The target is a GWxTD domain-containing protein from a marine sediment metagenome.

Target sequence: MLWAIEKAKFGQTFISYGSKYLDFDIRFDRERKEIEISIPVSSLSFRAEDGLLKADFEFKFFINEKGGLKRDEFTRLRSFAKPEDDVLQLEEIIFNFPYDLKPGKYYFDVLLIGKDGIGKARKIFEIKV

Starting nanobody, numbered sequentially rather than by an antibody scheme: QVQLVESGGGLVQAGGSLKVSCAASGRSISKYTLAWFRQAPGKEREFVSGINSKGDTYYADSVKGRFTISRDNTKNTVSLQMDSLKPEDTAVYYCAAGLNGNVNILPPGFLLYWGQGTQVTVSS

The predicted pose of the binder on its target:
Amino acid sequence: MLWAIEKAKFGQTFISYGSKYLDFDIRFDRERKEIEISIPVSSLSFRAEDGLLKADFEFKFFINEKGGLKRDEFTRLRSFAKPEDDVLQLEEIIFNFPYDLKPGKYYFDVLLIGKDGIGKARKIFEIKV
Amino acid sequence: QVQLVESGGGLVQAGGSLKVSCAASGRSISKYTLAWFRQAPGKEREFVSGINSKGDTYYADSVKGRFTISRDNTKNTVSLQMDSLKPEDTAVYYCAAGLNGNVNILPPGFLLYWGQGTQVTVSS
Repeated sequence: MLWAIEKAKFGQTFISYGSKYLDFDIRFDRERKEIEISIPVSSLSFRAEDGLLKADFEFKFFINEKGGLKRDEFTRLRSFAKPEDDVLQLEEIIFNFPYDLKPGKYYFDVLLIGKDGIGKARKIFEIKV
Repeated sequence: QVQLVESGGGLVQAGGSLKVSCAASGRSISKYTLAWFRQAPGKEREFVSGINSKGDTYYADSVKGRFTISRDNTKNTVSLQMDSLKPEDTAVYYCAAGLNGNVNILPPGFLLYWGQGTQVTVSS
């Protein structure tokens, strides 16, 4: 697979792999001690169920300190369910994940998996904390 | 709510062409993915073609190269130009709409709105 070096909306450099249809961006909120993932609604596909539009996600995180010893790996699940009219007004979906890091530079290697084979995307971000 | 109404179906000889259209009302289709499905007697409904809000298109292998999907957000319509028609293309053709960025994966359960269908019959 061909990969490219790109810039995220928050200025960090990343390398992306995978589906052209599933997309996301990342930032680290040091004050709140959270990883924030934002997913454009236009890149998602939704199931219609019980009057709601639904999507389910698995996030795999591999975090490595640049020039240091910190290494971490974990998986998180998140679900989205909203009425059609609410979804039509959204530009992006935001998920937050509690996580703490000391100041430094890190590689965030993130794999996002959408349920039912909707797609997956992997991006490696260089993030200054 | 979105209402979808197909038109343009009919009888055509093998090798011929036909264009089916779908008019949407109630809401602009500009944010929706539109798709065509078809169902022949005794068979399951099958995907034919899709077009997302960005204009990306996808076609079932059985129609690729012969069918062309298009949308007109100003007229609130989606169309399917069907060329080089074969008897096996005979079916009721259904227009459908959903919120689906990935046009390569359009299961029926991901589509919110369906039209009533229009009959296409291709004679030998």

All structures and binding outcomes here are computed predictions, with no experiments behind them.

If you try L99→V and G101→L together in the binder's CDR3 loop, what do you anticipate for binding?

A large predicted decline. In the starting design, L99 rests against the target's L53, V87 and L88 and forms a backbone hydrogen bond with F46, while the backbone of the binder's G101 bonds to target L44 and S45. The variant cannot be placed reliably on the target, and this round cannot separate the edits. The starting design remains the parent, the best so far and the base for the next edit.

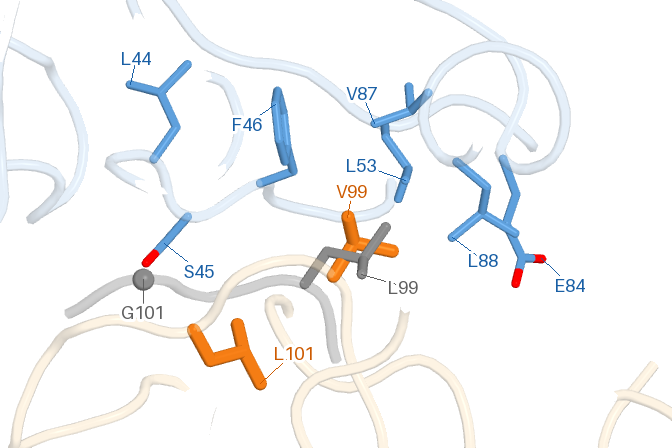
L99→V and G101→L near target L44, S45, F46 and L88, with old side chains gray, new ones orange and target residues blue. In every panel, a dashed line is a polar contact in that particular model; some don't hold up in repeat predictions, and the text doesn't count them.

With L99→A alone, is predicted binding increased, decreased or unchanged?

Decreased, sharply. Alanine only grazes the target's F46, L53 and L88, and the binder's G101 loses its hydrogen bond to target S45. Leucine probably fills this hydrophobic patch and steadies the adjoining backbone in a way a methyl group cannot. L99 stays.

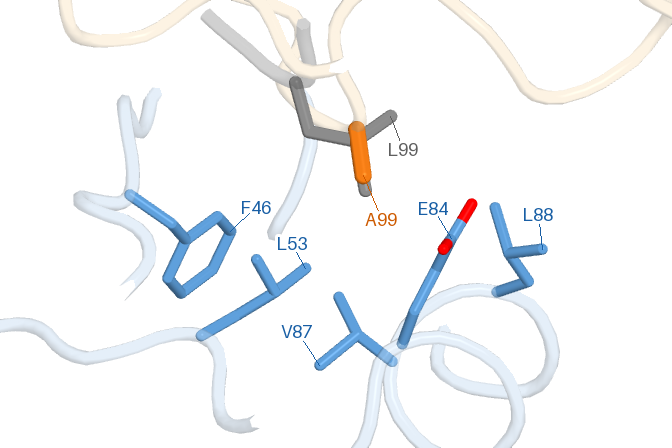
L99→A among target F46, L53, V87 and L88.

Is the Y32→P variant, edited in CDR1, predicted to bind more strongly?

No, it is predicted to bind far more weakly. The parent's tyrosine hydrogen-bonds to E84 and leans on L88, both in a target helix. Proline can donate no hydrogen bond and may distort the loop, although there is no trustworthy bound arrangement in which to check this. The edit is dropped.

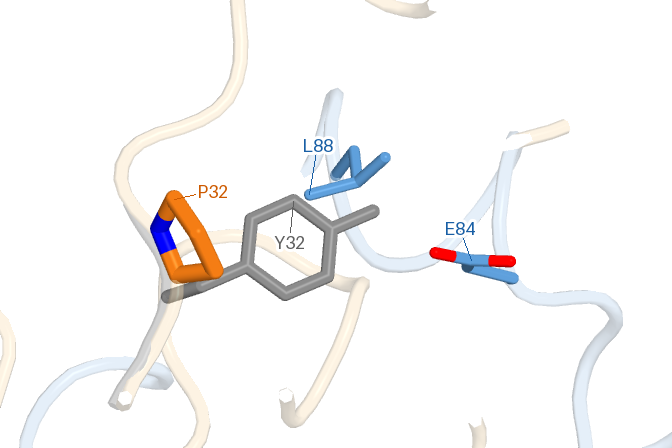
Y32→P laid onto the parent's pose, beside target E84 and L88.

Do I105→V and G109→K, both in CDR3, give a better, worse or equivalent binder?

A better binder, by prediction. I105 lies against the target's G117, which the shorter valine hardly reaches. G109 offers only a backbone hydrogen bond to target A48, whereas lysine extends a positive charge to form a salt bridge with target D116. That pairing is a plausible source of the gain, but neither edit is tested alone. Both enter the new parent.

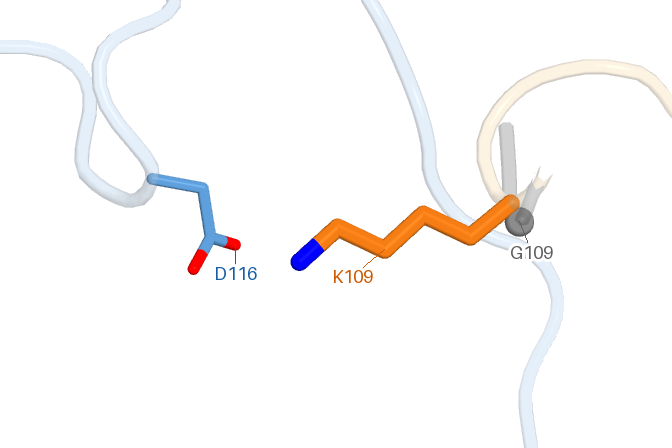
G109→K beside target D116.

Is the N100→W variant a weaker or stronger partner for the target?

Much weaker, the prediction says. In the parent, this CDR3 asparagine just brushes the target's L44, S45 and F46. Tryptophan settles against S45, but the binder's D56 and V103 lose contact with target Y21, and its N102 loses a hydrogen bond to the backbone of target I118. The bulky ring seems to displace its surroundings, and it is not kept.

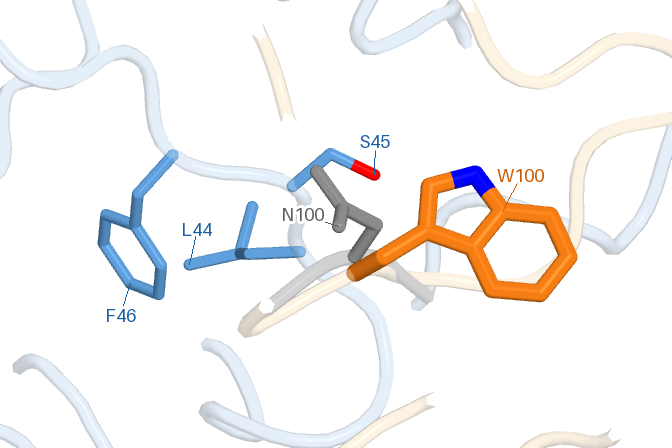
N100→W alongside target L44, S45 and F46.

Would D56→M in CDR2, together with L112→K in CDR3, make the binder better?

Probably not; modelled binding is worse. Methionine meets the target's Y21, as aspartate does. Lysine keeps leucine's contact with target A48 and forms a salt bridge with E84, but gives up L53. Elsewhere, binder Y32 gains contact with target E84, while binder V103 leaves target Y21. The new charge pair may not repay the lost nonpolar packing, though either edit could be responsible. Neither carries forward.

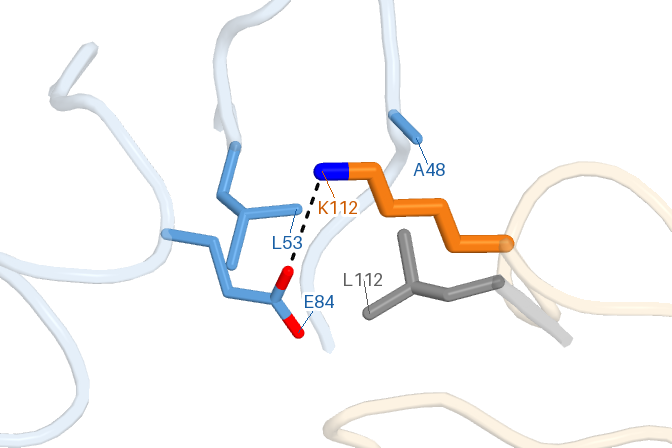
L112→K with target A48, L53 and E84.

What would you expect for binding from R27→Y in CDR1?

A predicted decline. Arginine forms salt bridges with E84 and D85 on the target helix and rests on L88. Tyrosine still reaches L88 and hydrogen-bonds to D85, but it is neutral, and this acidic patch probably prefers a positive partner. The binder's V103 and N104 also lose their packing against target Y21. The parent keeps R27.

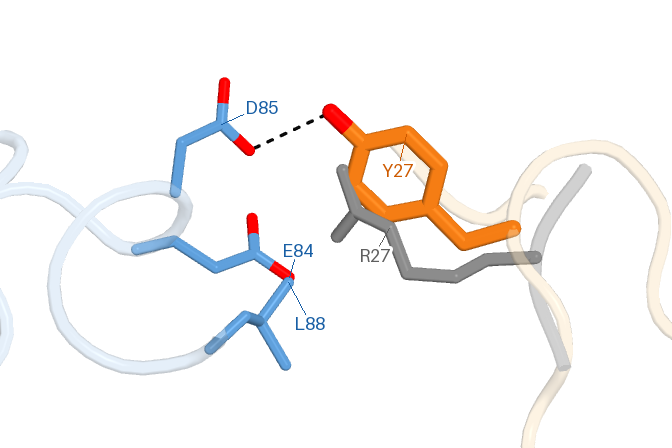
R27→Y facing target E84, D85 and L88.

How would you classify binding after N102→L in CDR3: increased, decreased or unchanged?

Decreased, as computed. The parent's asparagine sits against the target's Y21 and hydrogen-bonds to the backbone of I118. Leucine is similar in size but has no polar group, and it manages only a glancing contact with target S45. Binder N104 also slips off target Y21. The amide appears to matter, and N102 stays.

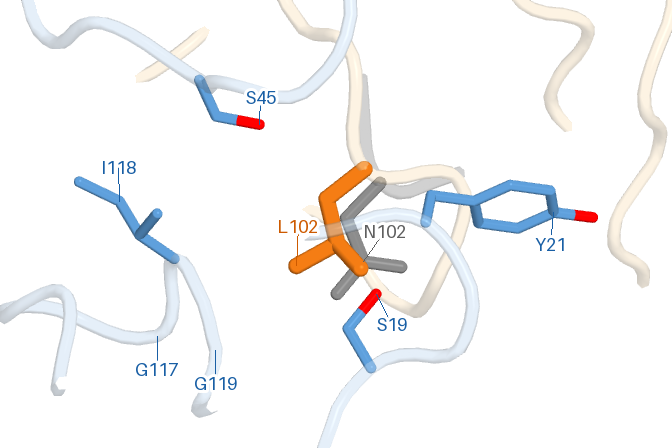
N102→L near target Y21, S45, G117 and I118.

Is the N100→A variant predicted to hold the target more strongly?

Yes, its predicted binding is stronger. Alanine tucks against the target's S45, where asparagine makes only slight contact, and binder K109 now packs against its salt-bridge partner, target D116. Tryptophan reaches S45 too, so that contact alone cannot explain the gain. More likely, a small side chain lets the loop settle without crowding. This variant becomes the parent.

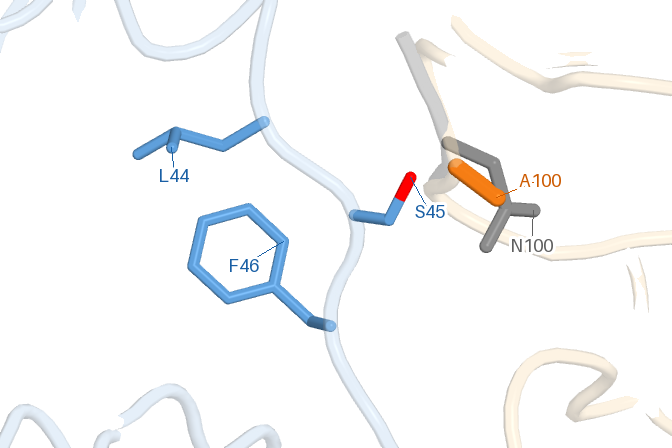
N100→A next to target L44, S45 and F46.

How does F110→L in CDR3 rate: better binder, worse binder or equivalent?

Better, in the prediction. Phenylalanine lies across the target's S45, F46, R47 and D116, and leucine retains all but F46. The binder's N102 gains a hydrogen bond to the backbone of target G117 while losing one to S45. Binder L99 also lets go of target V87, and binder K109 loses its backbone bond to target A48. The smaller side chain may let the loop seat differently, but these mixed changes do not clearly explain the gain. L110 joins the parent.

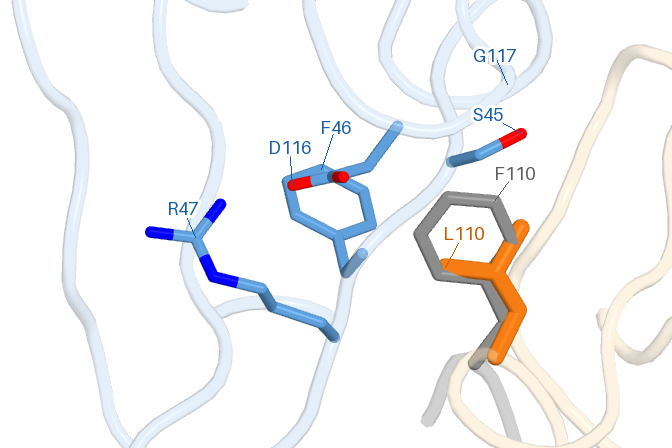
F110→L with target S45, F46, R47 and D116.

Does G101→N make the nanobody a weaker or stronger partner?

A far weaker one, by prediction. The backbone bonds from this position to the target's L44 and S45 survive, and new contacts even appear, including binder Y58 with target Y21. However, binder N102 loses its bond to target G117, binder V103 leaves Y21, and binder N104 no longer hydrogen-bonds to that ring. Glycine may permit a close fit or a turn on which the following residues depend. The parent is unchanged.

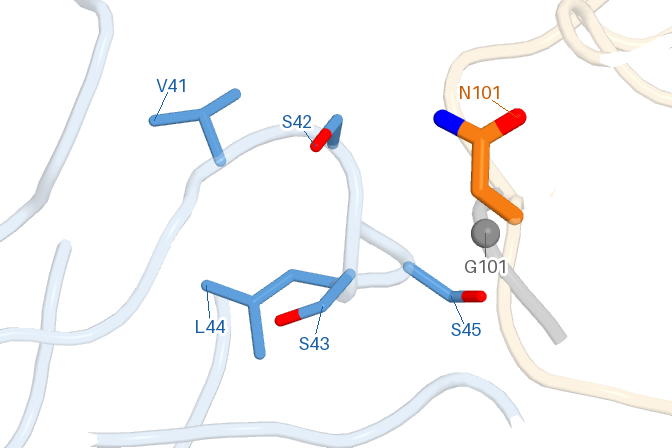
G101→N along target S42, S43, L44 and S45.

Would N102→F improve the binder?

Probably not; its computed binding is much worse. Phenylalanine spreads over the target's Y21, S45, G117 and I118, but cannot reproduce asparagine's hydrogen bond to the G117 backbone. The binder's N104 loses its hold on target Y21, and its V105 comes off G117. The ring seems to gain contact at its neighbors' expense, and the edit is discarded.

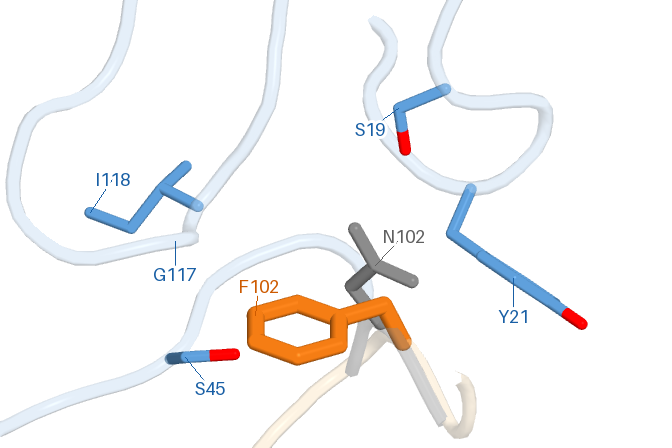
N102→F among target Y21, S45, G117 and I118.

If you try N102→H, what outcome do you anticipate?

A steep decline in predicted binding. Histidine stays against the target's Y21 but misses the bond to G117, and the binder's D56, V103 and N104 all stop packing against Y21. Polarity alone is apparently not enough, and asparagine's compact shape and amide geometry probably count too. N102 is retained.

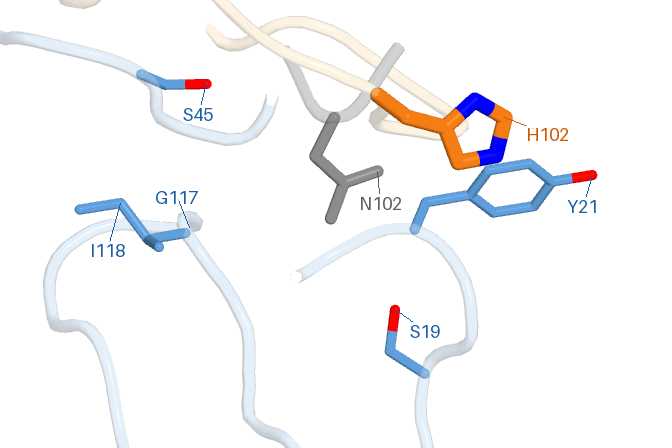
N102→H near target Y21, S45, G117 and I118.

With G101→N and P107→R together in CDR3, is binding expected to increase, decrease or stay the same?

It is expected to decrease greatly. Neither proline nor arginine at binder position 107 makes lasting contact with the target. N101 keeps the backbone bonds to target L44 and S45, but despite gains elsewhere, the binder's V103 and N104 disengage from target Y21. This resembles G101→N alone, so the arginine offers no evident rescue. Both edits are dropped.

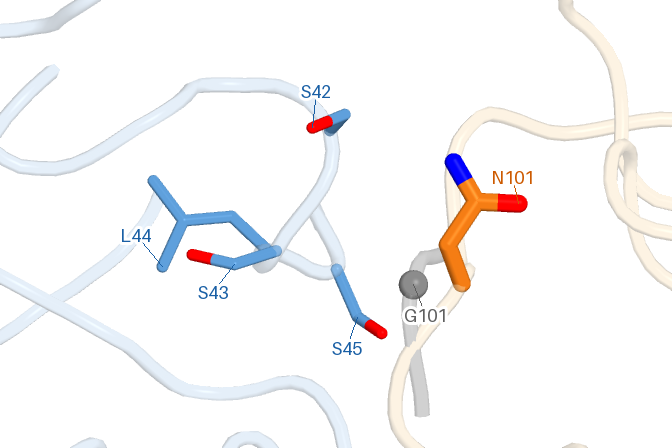
G101→N beside target S42, S43, L44 and S45.

Is the Y32→K variant predicted to bind more tightly?

No, its predicted binding is far weaker. Lysine could in principle pair with the target's E84, tyrosine's hydrogen-bond partner, but no dependable complex emerges. Since proline also fares badly here, the site may need tyrosine's combination of a ring against target L88 and a hydrogen bond to E84. Y32 remains.

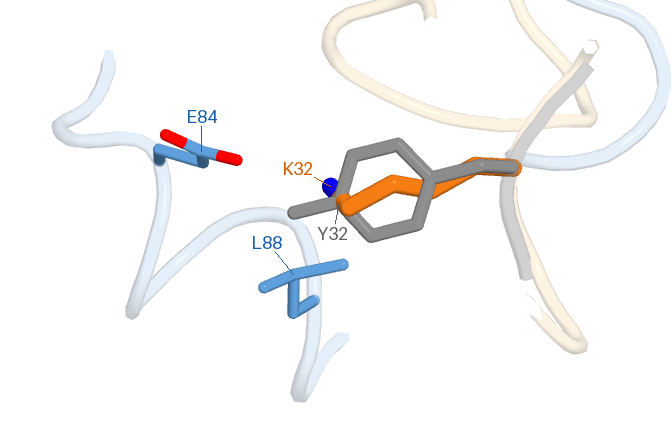
Y32→K laid onto the parent's pose, with target E84 and L88.

Take K54→R in CDR2 along with G101→N: better binder, worse binder or equivalent?

A much worse binder, as modelled. Lysine only skims the target's S42, whereas arginine bonds to its backbone and lies against Y21. N101 preserves glycine's backbone bonds, and the binder's D56 and N102 gain hydrogen bonds to target Y21 and S43, respectively. Yet the losses seen with G101→N alone recur at binder N102, V103 and N104, suggesting that the added contacts cannot make up for the glycine. The parent stands.

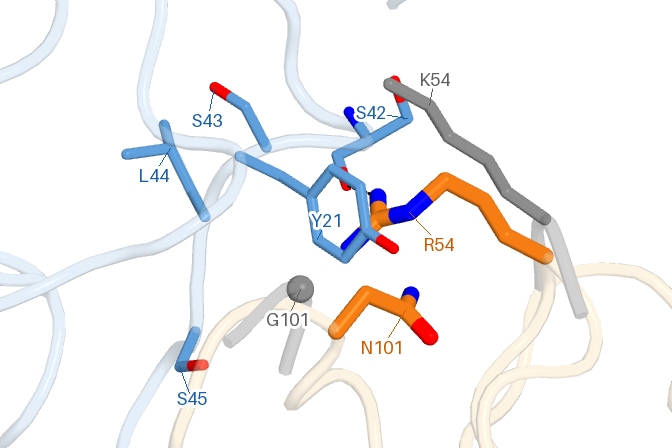
G101→N and K54→R near target Y21, S42, S43, L44 and S45.

Is the N104→G variant a weaker or stronger partner for the target?

Much weaker, according to the prediction. This CDR3 asparagine both hydrogen-bonds to the target's Y21 and presses against it. Glycine has no persistent contact with the target, and the neighboring binder V105 loses touch with target G117. Removing the side chain probably both releases Y21 and loosens the loop. The edit is not kept.

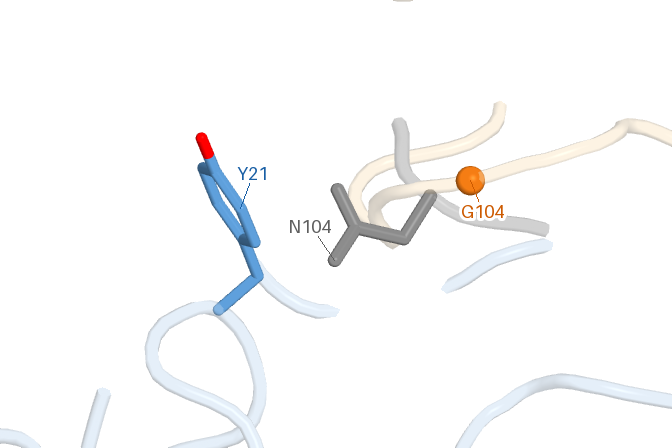
N104→G beside target Y21.

Which design comes out best overall?

The parent carrying N100→A, I105→V, G109→K and F110→L. It is predicted to bind far better than the starting nanobody, with a confidently modelled interface.

Final sequence: QVQLVESGGGLVQAGGSLKVSCAASGRSISKYTLAWFRQAPGKEREFVSGINSKGDTYYADSVKGRFTISRDNTKNTVSLQMDSLKPEDTAVYYCAAGLAGNVNVLPPKLLLYWGQGTQVTVSS

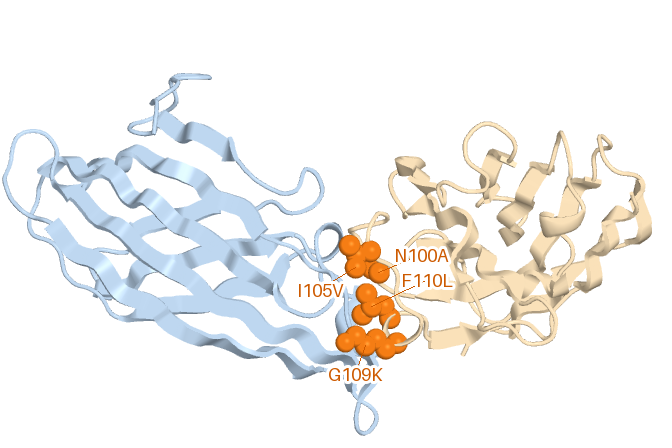
The whole final complex, with the target pale blue, the binder pale orange and the side chains that differ from the start as orange spheres.

What does this target want from a binder?

At the target helix bearing E84, D85 and L88, the predictions favor a binder with a positive R27, an aromatic, hydrogen-bonding Y32 and a full-sized hydrophobic L99. The binder's K31 and Y113 also contact this helix but go untested.

Along the target's L44 to F46, they favor a small alanine at binder position 100 and glycine at 101, leaving the hydrogen bonding to the backbone. Asparagines suit binder positions 102 and 104, bonding to target G117 and Y21, respectively. Leucine is preferred to phenylalanine at binder position 110. A lysine at 109 facing target D116 and a leucine at 112 against target L53 also look favorable, though both judgments rest on paired edits.

The predictions argue against bulk at binder position 100, replacing G101 or Y32, shortening L99 or N104, removing the charge at 27, and exchanging N102 for leucine or a ring. They give little reward for new contacts that come at the cost of CDR3's hold on the target's Y21 and G117.